The binder covers a patch of the Bacillus transcription factor YdeB made of exposed strands, nearby loops and flanking helices, where nonpolar side chains lie among charged ones. It is a nanobody, numbered sequentially along its chain. All structures and outcomes here are computed predictions, not measurements.

Target: MFEVGDSIFYPMQGAGIIESIEVKEVQGEIQQYFIIRLLLKKMEVMIPISKMDISRIRMVVDSHTLDNVLNNFHNGESDFSLSYKQRFKLNTEKMKTGNIEEGAEVVRDLLRIEKGKSLNSSEKLMLGNASKFLISEFSLVKGITDIQAKELLFS

Starting binder: QVQLQESGGGLVMTGGSLRLSCAVSGRDLKGTNVAWFRQAPGKEREFVSGMDVELYTYYSADSVKDRFTISRDKTKNTVYLQMNSLKPEDTAVYYCAADREEHFIFPDDAEGYDYWGQGTQVTVSS

This is the structural model for those sequences.
Amino acid sequence: MFEVGDSIFYPMQGAGIIESIEVKEVQGEIQQYFIIRLLLKKMEVMIPISKMDISRIRMVVDSHTLDNVLNNFHNGESDFSLSYKQRFKLNTEKMKTGNIEEGAEVVRDLLRIEKGKSLNSSEKLMLGNASKFLISEFSLVKGITDIQAKELLFS
Amino acid sequence: QVQLQESGGGLVMTGGSLRLSCAVSGRDLKGTNVAWFRQAPGKEREFVSGMDVELYTYYSADSVKDRFTISRDKTKNTVYLQMNSLKPEDTAVYYCAADREEHFIFPDDAEGYDYWGQGTQVTVSS
């Protein structure tokens, strides 16, 4: 399913590219690993090919899916009836799925709350991280800069 | 309560190798990230390498990729850092860290780790 050169999304780490397959010996076991370059961080991820299906790593979405995500980001309704505790738990779960629509909902809803009042430090951090993940995937899929991706999302 | 104890540091020549060990006591690490960080004099602590013990996923900072390998011996409840092709800029105190099993953290974020060892000195001479 995954191949070298594929653009992927790593939940909670952001968009990346599969750079190579390498044979490695770790603790006496020799197996093949995907070597993944993360775009948001100066680090490399190595994962056994056999573990890709449980990793929650996915292919980046296609451009049409991004267009739908962008539309729902701008035009979708937010549910403000949740308490802070309920909202933080829900948003954490959404981010952990790695689903682009759910990640976009976290960003959208937190931005709308921020317009009315200041977010606490935990939600400010979540908003920052969720925004970076979303921007990284938009940039990679659309072939645009981070600045251009920010304009699509936050203008 | 988890306790971490590093060992294996010392003086080594440029181009040499060294293996650091991090003994874990208290309880097993399951479903957690473990990592090595380092701090050189006058510098901020930096991420070196980490792993997700449940997914067998390994993370390496660009500065050490292809040279350092993190691993775990589950039977000894020990985490290792194999350090090859050492350079003078690798001179630092190396710290082992682990998060609580119920937390989701970023592998390179030191503030996400709840348990820390005391550190072991690595000195690479030219």

The binder's CDR2 loop and adjoining framework run along the target strand around E44 and M46, while CDR3 reaches target M12, K41 and K96. Each round mutates the parent sequence, the best binder so far, and is compared with it.

## Round 1

Problem: In which direction do Y56->W and Y59->G in CDR2, with F106->I in CDR3, push predicted binding?

Solution: Sharply downward. Y59 hydrogen-bonds to target Y10 and rests against Y10, M43 and V45; glycine has no side chain to do either. W56 only grazes target P48 and K51, and I106 trades nonpolar contacts for a backbone hydrogen bond to target Q13.

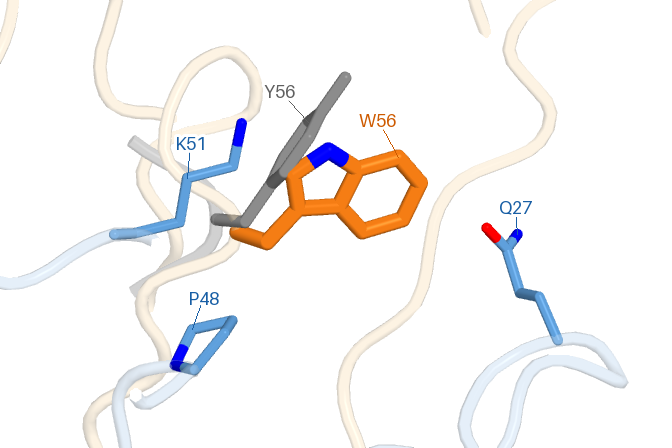
Y56->W near target Q27, P48 and K51, with the old side chain gray, the new orange and the target blue. The close-ups each come from a single predicted structure, whose polar contacts are dashed; the discussion ignores those that don't recur across predictions.

## Round 2

Problem: With L55->I and Y59->P in CDR2 and F104->M in CDR3, would the modelled complex be more or less stable?

Solution: Less stable. Of the tyrosine's partners, P59 keeps only target M43. I55 shifts to target Y10 and S55, and M104 exchanges target K96 for T92, M95 and M126, but these gains apparently cannot compensate.

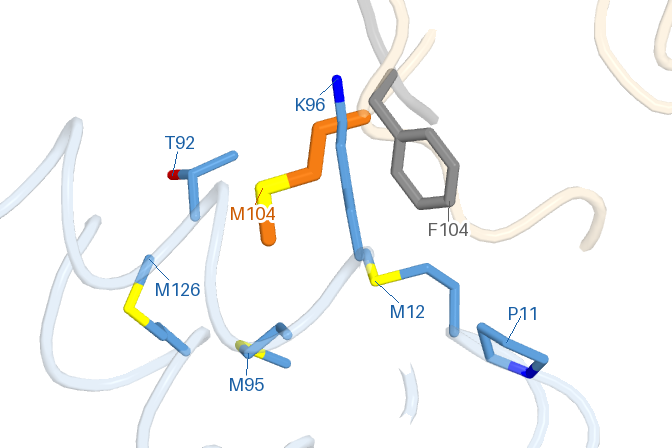
F104->M near target M12, T92, M95, K96 and M126.

## Round 3

Problem: Is the L55->M variant predicted to bind more strongly?

Solution: No, it appears comparable. Methionine, similarly nonpolar, keeps leucine's contact with target I54 and adds S55.

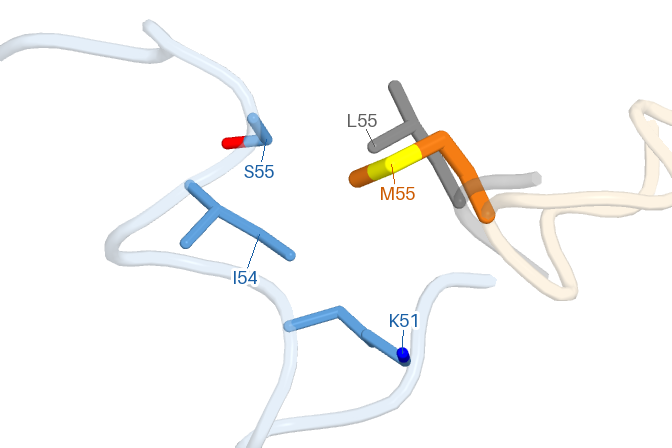
L55->M near target K51, I54 and S55.

## Round 4

Problem: Is my colleague right that Y59->D weakens predicted binding?

Solution: Yes, greatly. No reliable pose emerges. Aspartate is probably too short and too charged to replace a ring lying against target Y10, M43 and V45.

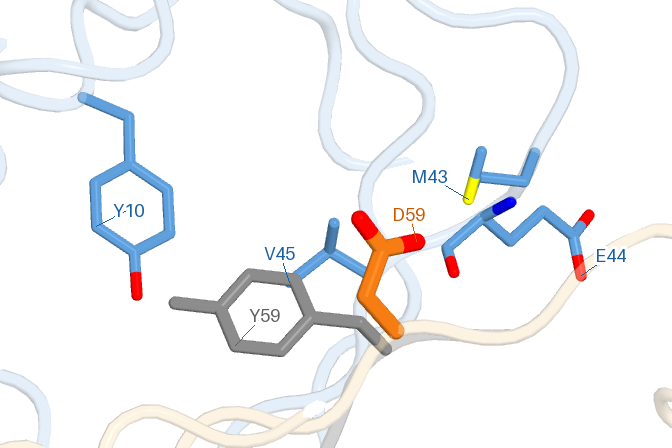
Y59->D near target Y10, M43, E44 and V45.

## Round 5

Problem: How would you describe the predicted impact of Y59->E with the CDR3 mutations F104->L and D108->E?

Solution: Strongly negative, again without a dependable pose. Another acid at 59 is the likely cause, though lengthening D108, which forms a salt bridge with target K41, may contribute.

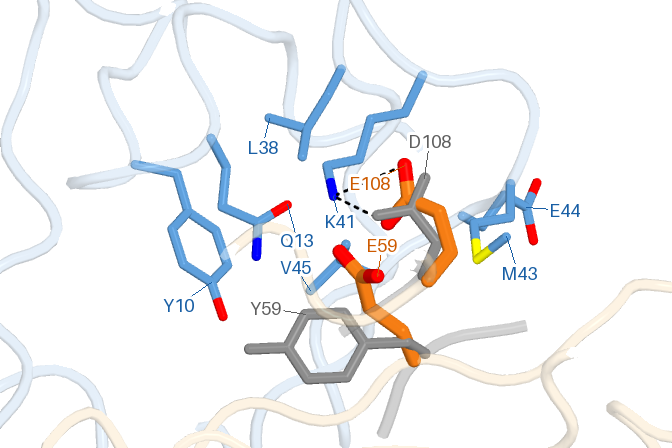
Y59->E and D108->E near target Y10, K41, M43 and V45.

## Round 6

Problem: Suppose T57->L in CDR2, Y59->D and F104->H were present. Would predicted binding be poorer?

Solution: Yes, much poorer. All three new residues merely brush the target. Framework S60 and D62 lose their backbone hydrogen bonds to target E44 and K42, suggesting that the pairing with the strand comes apart.

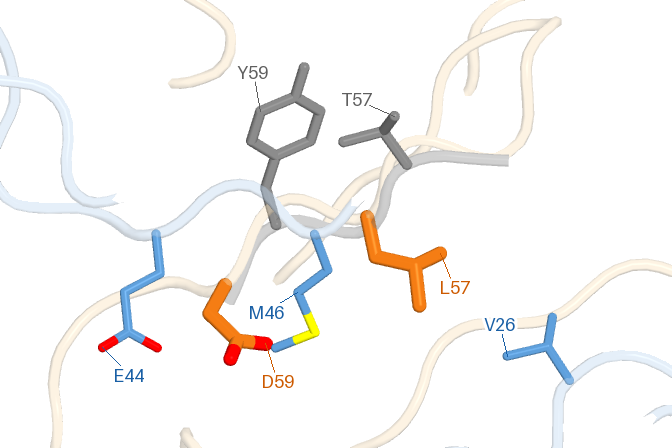
Y59->D and T57->L near target V26, E44 and M46, with the old binder laid onto the new pose.

## Round 7

Problem: Which way does T57->W push predicted binding?

Solution: Downward. Tryptophan keeps threonine's contact with target Y10 and adds I47 and S55. The contacts do not explain the decline; the bulky ring may fit poorly beside the strand.

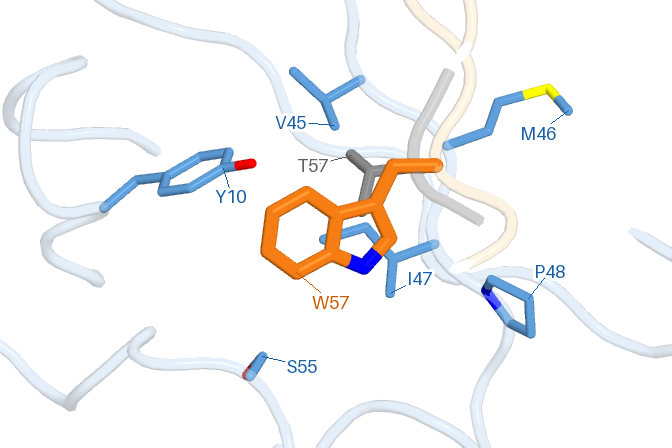
T57->W near target Y10, I47 and S55.

## Round 8

Problem: Would F104->G, I105->L and F106->L in CDR3 make the modelled complex more or less stable?

Solution: About equally stable. G104 leaves the target and L106 keeps only target M12. L105, however, now meets M12 and hydrogen-bonds through its backbone to target Q13, perhaps offsetting the lost rings.

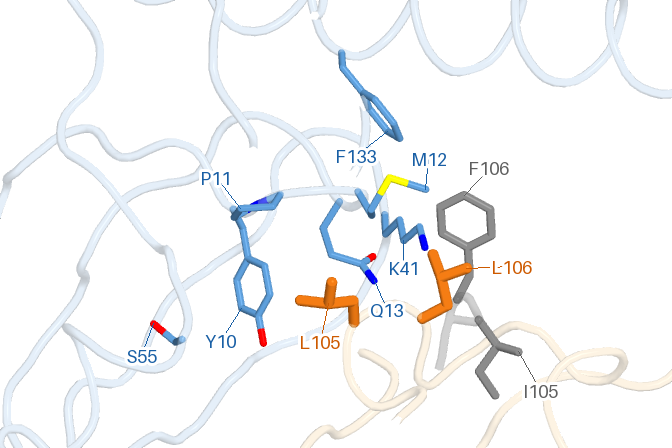
F106->L and I105->L near target M12, Q13 and F133.

## Round 9

Problem: Is a variant with L55->H, Y59->R and, in CDR3, P107->T predicted to bind more strongly?

Solution: No, more weakly. R59 still lies against target M43 and V45 but loses Y10. H55 gives up target I54, and T107 scarcely reaches target Q13. Any of these polar replacements could contribute.

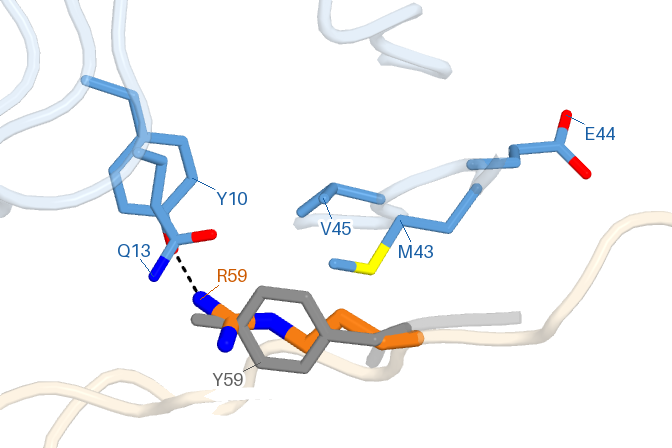
Y59->R near target Y10, M43 and V45.

## Round 10

Problem: My colleague expects L55->W, Y56->W and Y58->D, all in CDR2, to weaken binding. Does the prediction agree?

Solution: Yes, it does. D58 retains the backbone hydrogen bond to target M46 but loses the ring's contacts with V26, Y33 and M46. W56 loses target P48, and W55 moves from target I54 to S55 and R56.

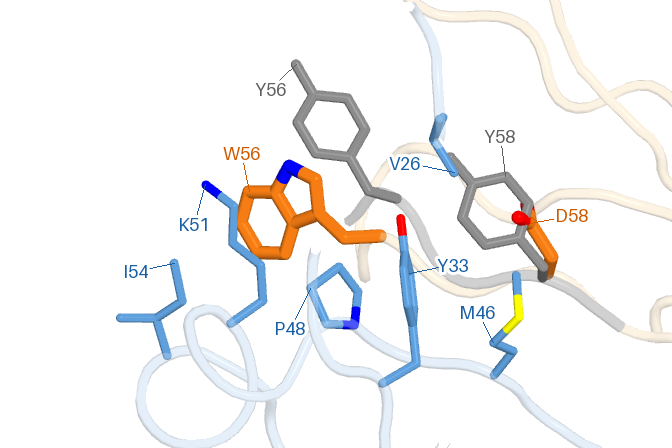
Y56->W and Y58->D near target V26, Y33, M46, P48 and K51.

## Round 11

Problem: What is the predicted impact of N33->S in CDR1 with H103->D and P107->I in CDR3?

Solution: Positive, most likely. H103 has no steady partner, whereas D103 forms a salt bridge with target K96. I107 keeps proline's contact with target Q13, adds M43 and hydrogen-bonds to Q13 through its backbone, plausibly using the amide hydrogen that proline lacks. Position 33 stays off the interface. The credit cannot be divided, and all three mutations enter the parent sequence.

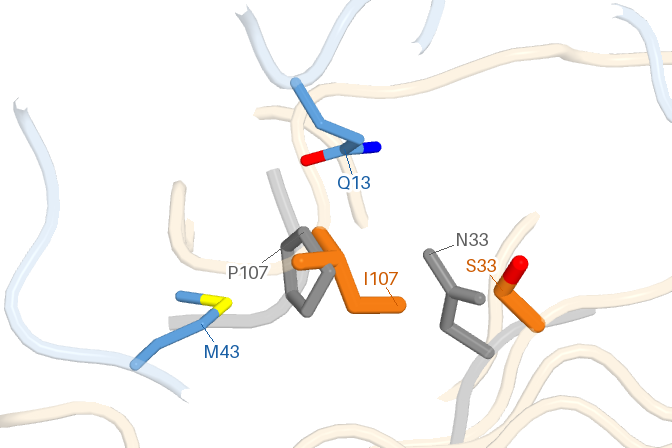
P107->I and N33->S, shown with target Q13 and M43.

## Round 12

Problem: Suppose CDR3 carried I105->M, F106->R and E111->M. Would predicted binding be poorer?

Solution: Yes, poorer. R106 hydrogen-bonds to target N129 but abandons M12 and F133, and its positive charge near K41 probably causes repulsion. Positions 105 and 107 lose their backbone bonds to target Q13, while M111 finds no lasting partner.

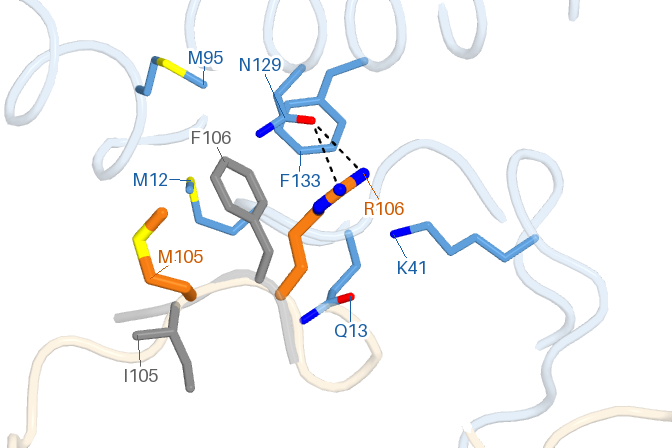
F106->R and I105->M near target M12, Q13, K41, N129 and F133.

## Round 13

Problem: In which direction does F104->P push predicted binding?

Solution: Upward. Proline keeps target M12 and K96 while releasing R56, and binder D109 gains a hydrogen bond to target N129. The rigid ring may hold CDR3 in a favorable shape. P104 joins the parent sequence.

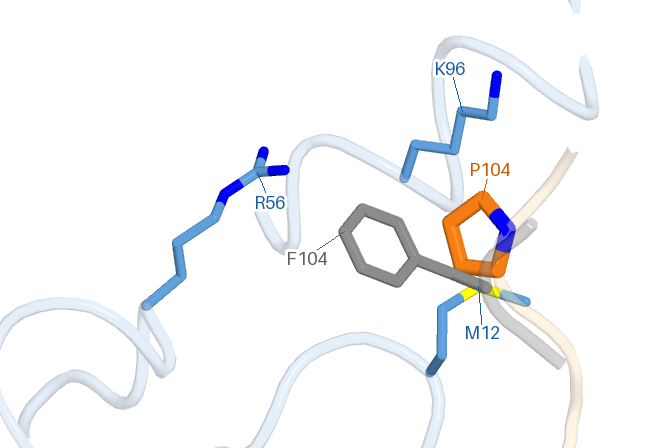
F104->P near target M12, R56 and K96.

## Round 14

Problem: With T57->L alone, would the modelled complex be more or less stable?

Solution: Much less stable. Leucine keeps target I47 and adds Y10, but CDR3 loses its contact with target M95, one with L125 and a hydrogen bond to Q13. As with tryptophan, extra bulk may unsettle the fit.

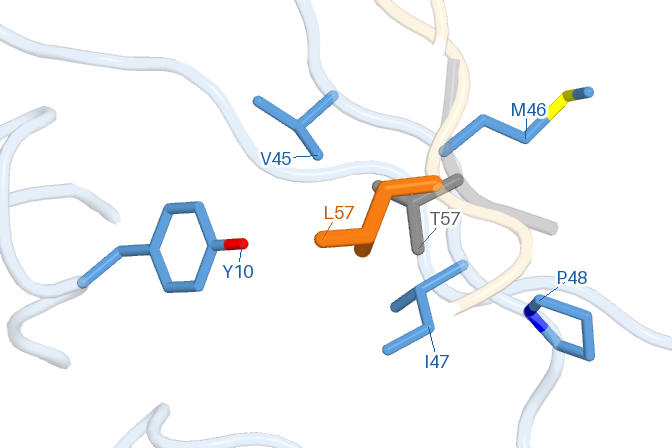
T57->L near target Y10, V45 and I47.

## Round 15

Problem: Is a CDR3 variant with P104->R, D108->R and D109->S predicted to bind more strongly?

Solution: No, far more weakly, and no trustworthy pose is found. The arginines replace residues that touch target K96 and K41, so repulsion is plausible. Serine also removes the carboxylate from a position bonded to target N129.

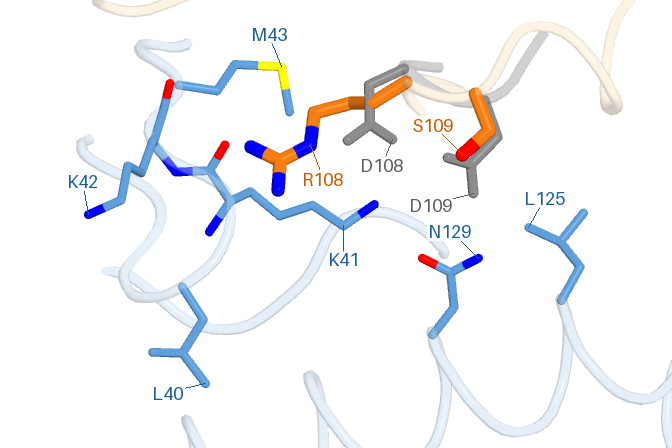
D108->R and D109->S near target K41, L125 and N129, with the variant laid onto the earlier design's pose.

## Round 16

Problem: Is it true, as my colleague thinks, that Y59->K lowers predicted affinity?

Solution: Yes, by a wide margin. Lysine reaches target M43 and V45 and hydrogen-bonds to Q13, but loses Y10, while binder I107 loses M43 and its bond to Q13. A flexible, charged chain seems a poor substitute for the ring.

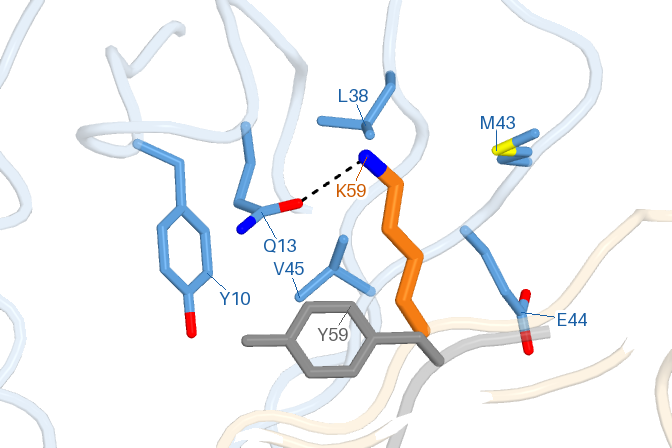
Y59->K near target Y10, Q13, M43 and V45.

## Round 17

Problem: How would you describe the predicted impact of F106->Q?

Solution: Negligible, most likely. Glutamine keeps target M12 and F133 and hydrogen-bonds to K41, perhaps balancing lost contacts with M95, L125 and N129. The parent sequence is unchanged.

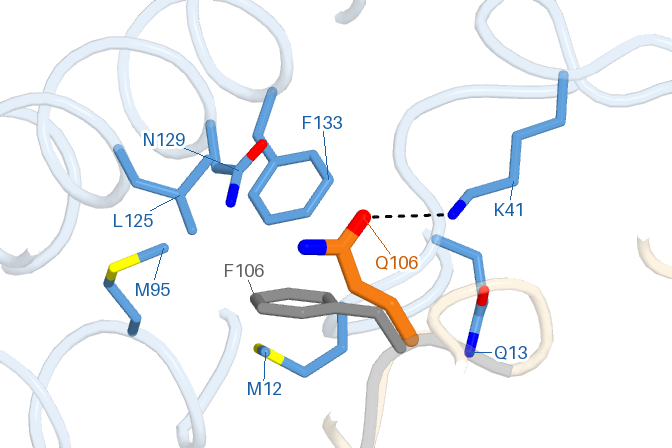
F106->Q near target M12, K41 and F133.

## What the target favors

The best design carries N33->S, H103->D, F104->P and P107->I, and is predicted to bind far better than the starting binder.

Final binder: QVQLQESGGGLVMTGGSLRLSCAVSGRDLKGTSVAWFRQAPGKEREFVSGMDVELYTYYSADSVKDRFTISRDKTKNTVYLQMNSLKPEDTAVYYCAADREEDPIFIDDAEGYDYWGQGTQVTVSS

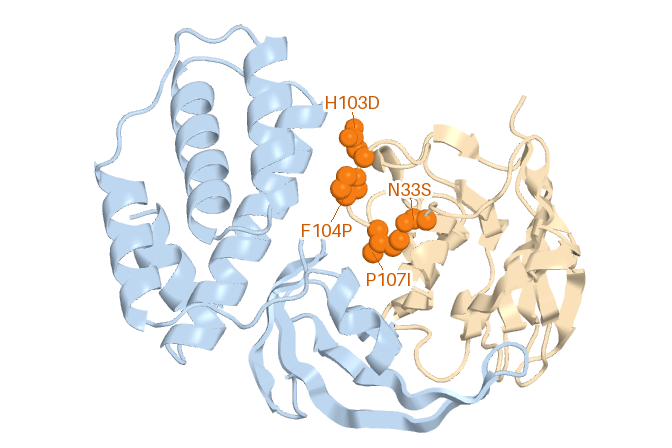
The final complex, with the target pale blue, the binder pale orange and side chains differing from the start as orange spheres.

The predictions favor preserving the backbone pairing of binder Y58, S60 and D62 with target M46, E44 and K42. Beside it, they favor tyrosine at 59 against target Y10, M43 and V45, and a small threonine at 57. Leucine or methionine suits 55. The tyrosines at 56 and 58 appear worth keeping, though neither is tested alone.

In CDR3, the models favor proline at 104 and, on evidence from combined mutations, acids at 103 and 108 facing target K96 and K41, with isoleucine at 107 against target Q13 and M43. Position 106 accepts phenylalanine or glutamine. The predictions argue against charge at 59, bulk at 57 and, less conclusively, arginines near the target's lysines.